Side-Chain Changes in a Nanobody Against a Carrier Domain

The starting design is a 125-residue nanobody, set with its three binding loops against a carrier domain-containing protein from unclassified Gammaproteobacteria. All structures and reported effects here are computed rather than measured.

Target: MKIEELINLVNATLPEEITISAETDLVDDLGFDSLKYIDLVVMLENEYGIIIAEEKLSKIRTIKHLHEACLELA

Starting design: EVQLVESGGGLVQPGGSLRLSCAASGFTSDIAVMAWFRQAPGKEREGVSGIDLFSGKAYYADSVKGRFTISSDNAKNTVYLQMNSLRPEDTAVYYCARQRLGGGYTLSEGAYDYWGKGTLVTVSS

Predicted starting complex, target first:
């Protein structure tokens, strides 16, 4: 999975288009709470056929962290 | 194994303050809401305050806004409820509750999977 594909998918979940980069923070920049974050994770798992371990989910804050977690599972 | 343990309850005069703690153990993530509920004698249990452990966002029932402050120390797996300007109607058993994984803010008790045993707060002269 390329980071641009991840960014496009995250943008599709937002009410307005926002410039997103690898350094974008899910909470501080995008306003995610626990519900929205799990919804995003489920969407990623379904779209790319992956499973992100629960212990890894707690360590993810930025788009880069999320991308790295997805790559480790591929 | 999962546990929630409340502490800090006691007897306090009207206008006084108490700080409740909820120590959580056995959870593998912080992607959930934790909340305080209370049950006064003869009443149904009601939501008091919640905090999204992932975002840090805090929520309050109208009856406690401006008097109670919820916070978390994720490094210690502990949530706190600072209760100021206490009134006799705040007398209740206070329960800590937590969602298993992922969930939105709600004061509906049915959304919470894990519960502590409660700590008694008595506000009386």
């Amino acid at each position: 999975m390329k980071i641009e594909e991840l960014i496009n998918l995250v943008n599709a979940t937002l009410p307005e288009e926002i410039t997103i980069s690898a350094e974008t923070d899910l909470v501080d920049d995008l306003g995610f709470d626990s519900l929205k974050y799990i919804d995003l994770v489920v969407m990623l798992e379904n779209e790319y056929g992956i499973i992100i371990a629960e212990e890894k989910l707690s360590k993810i804050r930025t788009i880069k962290h999320l991308h790295e977690a997805c790559l480790e599972l591929a | 194994e999962v546990q929630l343990v409340e502490s800090g309850g006691g007897l306090v005069q009207p206008g006084g303050s108490l700080r409740l703690s909820c120590a959580a153990s056995g959870f593998t993530s912080d992607i959930a809401v934790m909340a305080w509920f209370r049950q006064a004698p003869g009443k149904e249990r009601e939501g008091v305050s919640g905090i999204d452990l992932f975002s840090g966002k805090a929520y309050y029932a109208d009856s406690v806004k401006g008097r109670f402050t919820i916070s978390s120390d994720n490094a210690k797996n502990t949530v706190y409820l600072q209760m100021n300007s206490l009134r006799p109607e705040d007398t209740a058993v206070y329960y800590c509750a937590r969602q298993r994984l992922g969930g939105g803010y709600t004061l509906s008790e049915g959304a919470y999977d894990y519960w502590g045993k409660g700590t008694l707060v008595t506000v009386s002269s």

Numbering is sequential along each chain, not by an antibody scheme. In CDR1, Thr28 hydrogen-bonds to target Glu54, Asp30 makes a backbone hydrogen bond to target Ser58, and Ile31 lies against target Ser34, Tyr37, Ile38 and Leu57. In CDR2, Asp52 hydrogen-bonds to target Ser34, while Phe54 and Ser55 meet the loop around target Asp33. CDR3 places Leu101 against target Ile38 and Glu54. Each variant is made from, and compared with, the best so far, called the working design.

1. T28S removes a methyl group from the CDR1 threonine that hydrogen-bonds to target Glu54. Predicted binding is essentially unchanged, and the starting design stays. Ser28 still touches that glutamate, without the hydrogen bond, so the bond seems to count for little here.

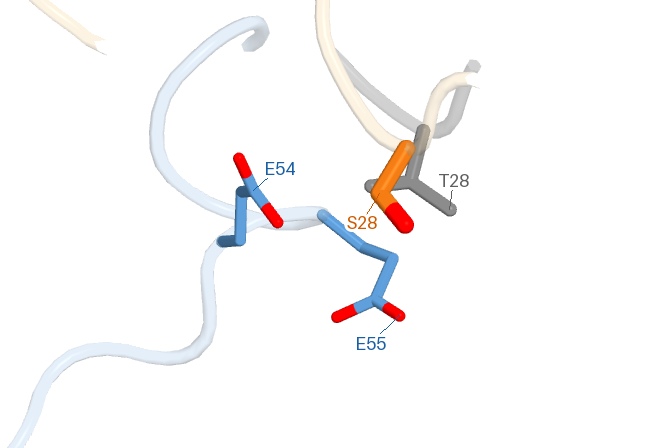
T28S is shown near target Glu54 and Glu55, with the old side chain gray, the new one orange and target residues blue. Each close-up shows one of several predicted models, with close polar atoms joined by dashes; the text follows the consensus of the predictions, so the two can differ.

2. T28G/S29R/D30L rewrites a stretch of CDR1, where Thr28 and Asp30 bond to target Glu54 and Ser58 and Ser29 grazes both. The modelled interface deteriorates, and the variant is dropped. The pose shifts, with Arg29 forming a salt bridge to target Glu45 and touching target Leu57. Both original hydrogen bonds disappear, and the new charge pair apparently cannot compensate for the rearrangement.

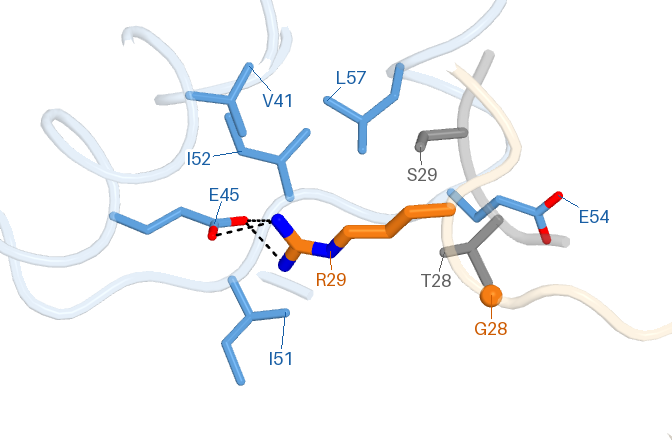
S29R and T28G appear near target Glu45, Glu54 and Leu57, with the old binder laid onto the new pose.

3. I31V/L101F/G104L alters Ile31 and Leu101, which share target Ile38, and Gly104, which skims target Leu35. The combination is predicted to weaken binding greatly and is discarded. No reliable pose emerges. A smaller CDR1 side chain may leave a gap, or the larger CDR3 ones may crowd the helix.

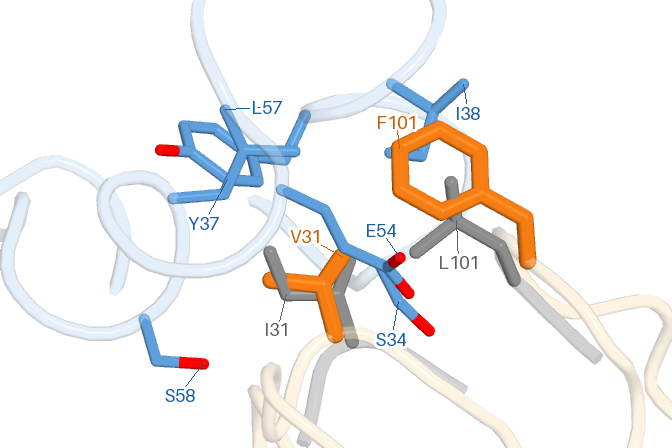
I31V and L101F are drawn with target Tyr37, Ile38, Glu54 and Leu57.

4. S29H/D30T/F54W changes the lightly engaged Ser29, the backbone-bonded Asp30, and Phe54, which covers target Val27, Phe32, Asp33, Ser34 and Tyr37 and makes a backbone bond to target Arg61. Predicted binding is improved, and this becomes the working design. Trp54 loses that bond but spreads onto target Leu26 and Arg61. His29 meets target Glu54, Thr30 keeps the bond to target Ser58, and binder Arg100 gains a salt bridge to target Glu54 as Thr28 loses its bond there. The broader ring and the removal of an acid near an acidic surface could both help, but their shares cannot be separated.

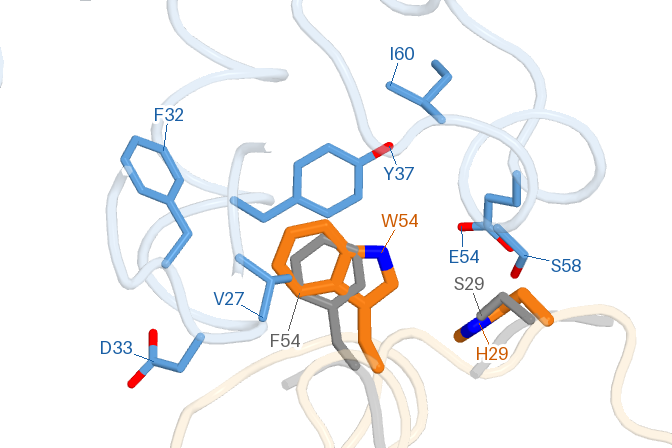
F54W and S29H are shown with target Val27, Phe32, Tyr37 and Glu54.

5. W54Q/Y59E/G103V replaces the broadly engaged tryptophan and two peripheral residues, Tyr59 by target Asp33 and Gly103 by target Leu35. The result is computed to be highly unfavorable and is not kept. The binder cannot be placed with confidence. Lost aromatic surface, a new acid near target Asp33 and a branched residue in place of glycine are all plausible causes.

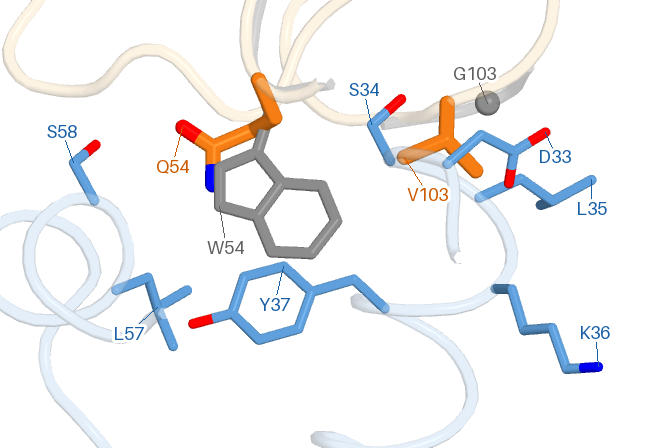
W54Q and G103V are laid onto the earlier pose, beside target Asp33, Leu35 and Tyr37.

6. A32L enlarges a CDR1 alanine that only brushes target Ser34. This single change is predicted to destabilize the complex severely, so Ala32 stays. There is no dependable pose to inspect, but leucine probably lacks room. Light contact does not guarantee free space.

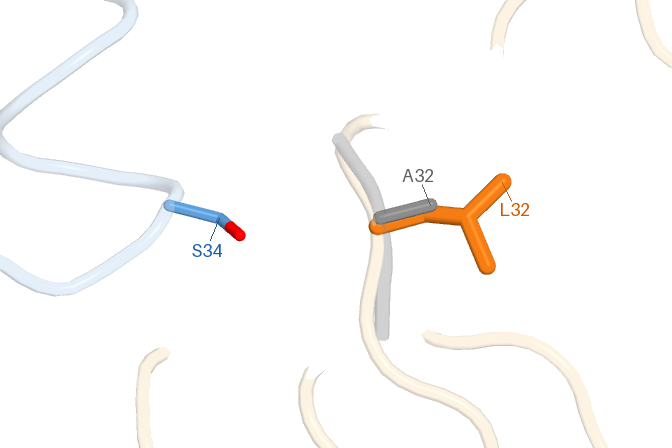
A32L is shown next to target Ser34.

7. I31N/W54D/G104Y makes polar the two hydrophobic residues flanking target Tyr37 and enlarges the glycine near target Ser34 and Leu35. Predicted binding is sharply reduced, and the working design stands. The complex has no well-defined arrangement. Asparagine and aspartate are costly to bury, which may explain this, although the tyrosine could also obstruct.

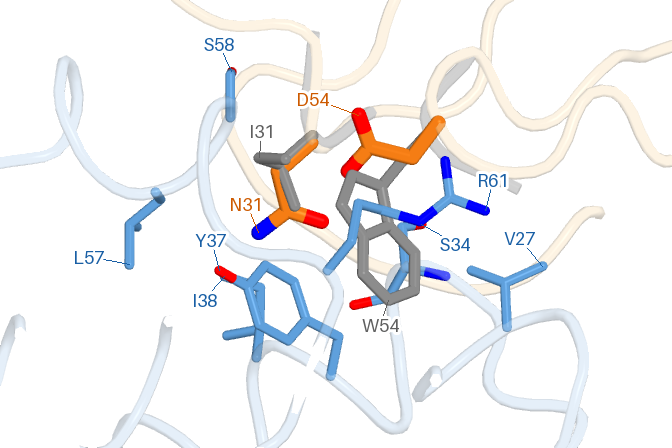
W54D and I31N are laid onto the earlier pose, among target Val27, Tyr37, Ile38 and Arg61.

8. L101I moves the branch point of the CDR3 side chain resting on target Ile38. The modelled interface is about as good as before, and the change is not adopted. Ile101 reaches target Glu54 as well as Ile38, and Trp54 gains a hydrogen bond to the backbone of target Ile60. Added contacts do not always yield a predicted benefit.

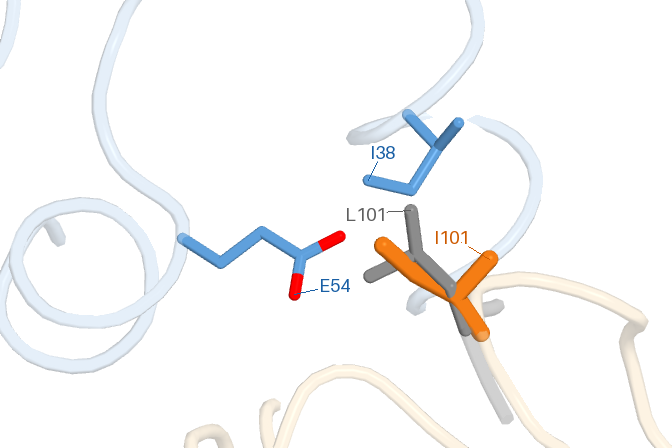
L101I is drawn with target Ile38 and Glu54.

9. D52N neutralizes the CDR2 aspartate that hydrogen-bonds to the side chain and backbone of target Ser34, close to the like charge of target Asp33. It is predicted to weaken binding drastically, and Asp52 is retained. No trustworthy pose remains. A carboxylate accepts hydrogen bonds at both oxygens, whereas an amide turns one into a donor, so gripping the serine likely matters more than relieving repulsion.

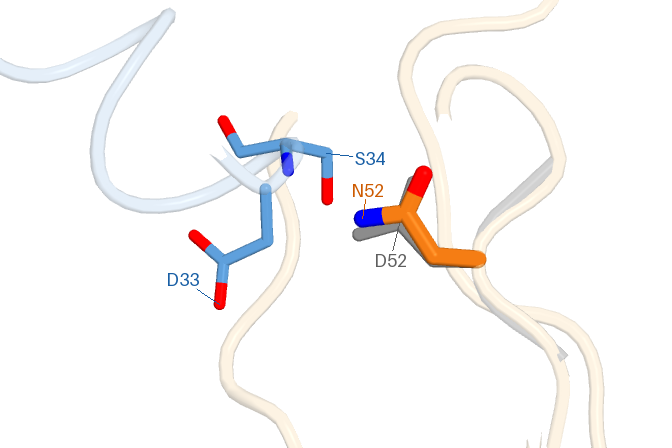
D52N is laid onto the earlier pose, beside target Asp33 and Ser34.

10. W54I puts a compact aliphatic residue where the indole stretches from target Leu26 to Arg61. Predicted binding is reduced, so tryptophan remains. Ile54 touches only target Val27, Asp33 and Ser34, and Thr30 loses its bond to target Ser58 as CDR1 contacts reshuffle. Hydrophobicity alone seems insufficient for a patch this broad.

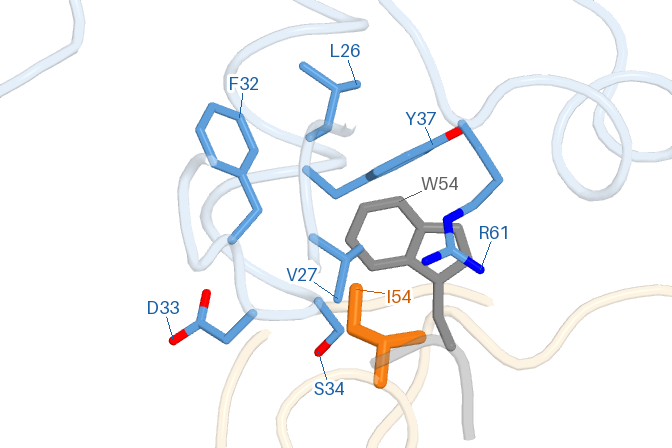
W54I is shown with target Leu26, Val27, Phe32, Tyr37 and Arg61.

11. T30I/S55Y/L101F adds bulk to all three loops, at residues meeting target Ser58, Val27 and Ile38, respectively. The modelled interface deteriorates badly, and none of these is carried forward. The binder finds no convincing position. Crowding is a reasonable guess; L101F also features in variant 3, but never alone.

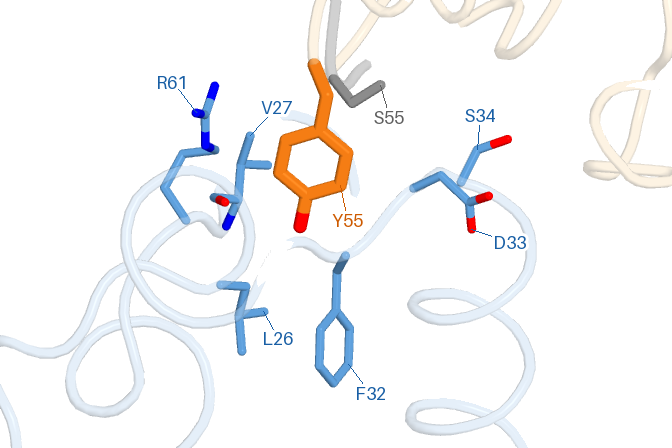
S55Y is laid onto the earlier pose, near target Val27, Phe32 and Asp33.

12. G104A adds a methyl group to a CDR3 glycine at the fringe of target Ser34 and Leu35. The change is predicted to stabilize the complex and enters the working design. Ala104 now lies against target Leu35. Hydrogen bonds form from Thr28 to target Glu54, from the Ala32 backbone to target Ser34, and from Trp54 to the backbone of target Ile60, while Arg100 loses its salt bridge. The methyl probably fills a small gap and steadies the loop, where the leucine and tyrosine tried earlier may be too large.

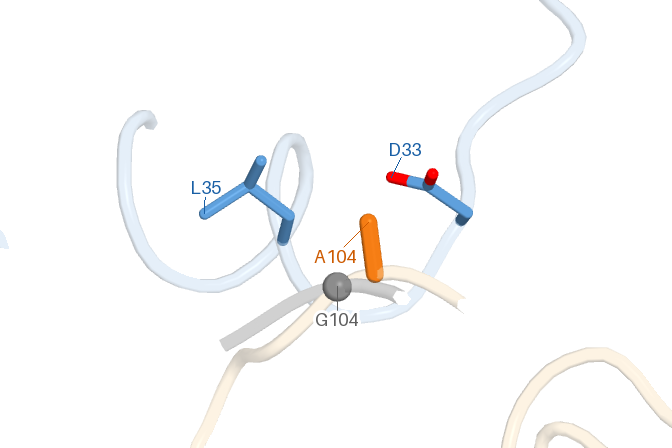
G104A is drawn with target Asp33 and Leu35.

13. T28S/L101I revisits the threonine bonded to target Glu54 and the leucine against target Ile38. Together they are predicted to strengthen binding, and both join the working design. Ser28 now keeps the hydrogen bond, and Ile101 touches target Ile38 and Glu54. Each was neutral alone in an earlier design, so the gain may depend on their pairing or on the intervening changes.

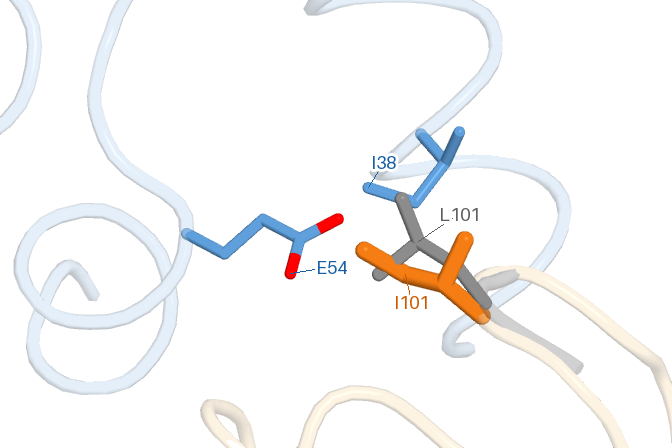
L101I is shown beside target Ile38 and Glu54.

14. I31L swaps in an isomer at the position contacting target Ser34, Tyr37, Ile38, Leu57 and Ser58. Predicted binding is greatly reduced, and Ile31 stays. Leu31 keeps the hydrophobic partners but loses both serines. Also gone are the hydrogen bonds from Ser28 to target Glu54, Ala32 to target Ser34, and Gly103 to target Leu35. Isoleucine's exact shape appears to seat the surrounding loops.

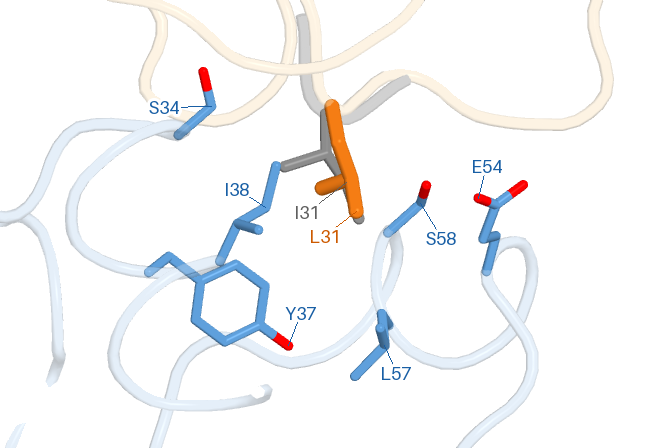
I31L is drawn among target Ser34, Tyr37, Ile38, Leu57 and Ser58.

15. G102Q/G103F gives side chains to two CDR3 glycines: Gly102 skirts target Ser34, Leu35 and Ile38, and Gly103 bonds backbone to backbone with target Leu35. The pair is computed to be strongly unfavorable and is set aside. Gln102 finds no lasting partner. Phe103 touches all three target residues but lacks the backbone bond, and Ile31 and Ala32 lose hold of target Ser34. The added bulk probably prevents a close approach.

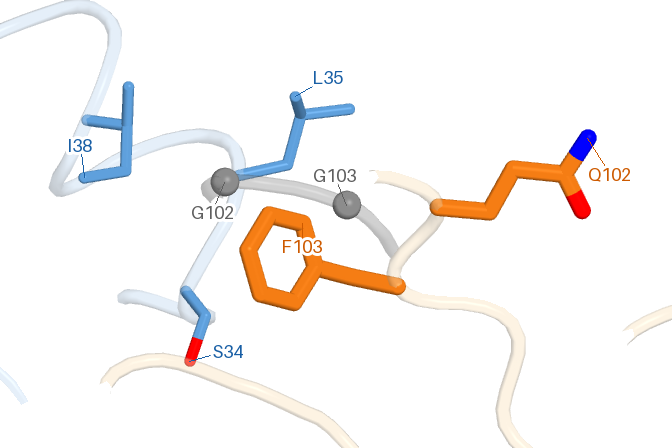
G103F and G102Q are shown with target Ser34, Leu35 and Ile38.

16. I31V/G102A trims the isoleucine between the target's helices and adds a methyl to the glycine near target Ser34. The modelled interface deteriorates markedly, so the working design is kept. Val31 loses target Ser58, and Ala102 presses on target Ser34. Although the Arg100 salt bridge returns, the backbone bonds of Ala32 and Gly103 vanish, as in variant 14, suggesting that they matter more. Either change could be responsible.

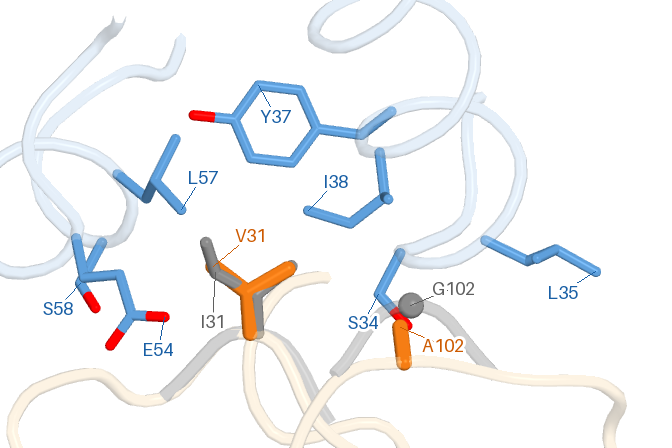
I31V and G102A appear with target Ser34, Leu35, Tyr37 and Ser58.

17. I31S/S55N/G102R changes Ile31 against target Tyr37 and Ile38, Ser55 against target Val27, and Gly102 near target Leu35. These are predicted to destabilize the complex profoundly and are left behind. No credible pose results. Serine presumably leaves the hydrophobic patch uncovered, and arginine may not fit the glycine's place.

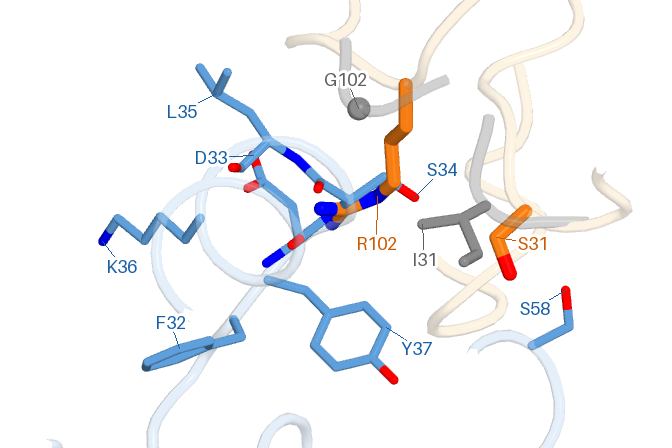
I31S and G102R are laid onto the earlier pose, near target Ser34, Leu35 and Tyr37.

18. S28Y/S55I/G103R enlarges three small residues that meet target Glu54, Val27 and Leu35, respectively. Predicted binding falls steeply, and the variant is not taken up. The placement is too uncertain to show contacts. Disturbing the Gly103 backbone bond is one possible cause, but none is isolated.

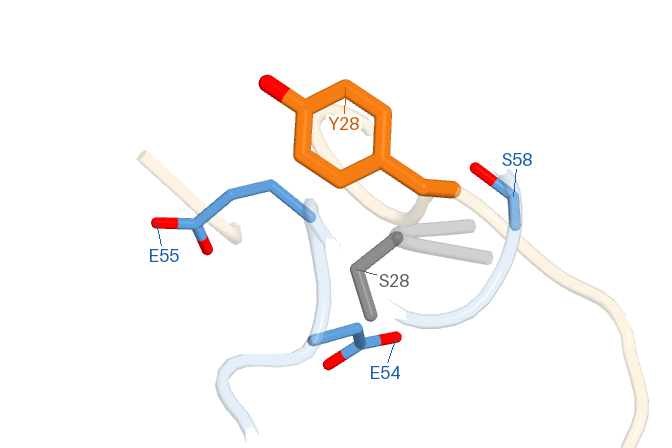
S28Y is shown near target Glu54, Glu55 and Ser58.

The best design overall is variant 13, carrying T28S/S29H/D30T/F54W/L101I/G104A. Its predicted binding is much improved over the start, and its interface is modelled with confidence.

Final design: EVQLVESGGGLVQPGGSLRLSCAASGFSHTIAVMAWFRQAPGKEREGVSGIDLWSGKAYYADSVKGRFTISSDNAKNTVYLQMNSLRPEDTAVYYCARQRIGGAYTLSEGAYDYWGKGTLVTVSS

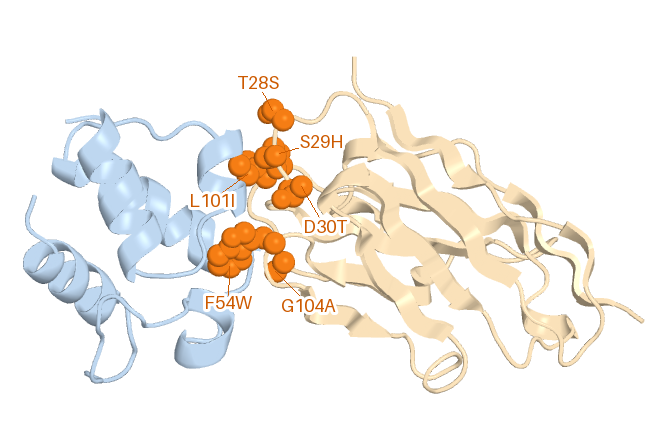
The whole final complex shows the target in pale blue, the binder in pale orange and the changed side chains as orange spheres.

Against this target, the predictions favor three anchors on the binder. Position 31 needs isoleucine against target Tyr37, Ile38 and Leu57. Position 52 needs aspartate to accept hydrogen bonds from target Ser34. Position 54 suits a broad aromatic, tryptophan in the best design, over target Leu26, Val27, Phe32 and Tyr37.

Around these, the predictions favor a close fit: alanine at 32 by target Ser34, glycines at 102 and 103 and alanine at 104 by target Leu35, and a branched aliphatic at 101 on target Ile38. Polar residues at 28 to 30 suit the edge formed by target Glu54 and Ser58.

They disfavor reshaping Ile31, neutralizing Asp52, shrinking Trp54 and enlarging Ala32. Bulk at 55 or 102 to 104 also looks risky, though it is tested only in combinations. New contacts are not expected to repay the loss of the hydrogen bonds around target Ser34 and Leu35.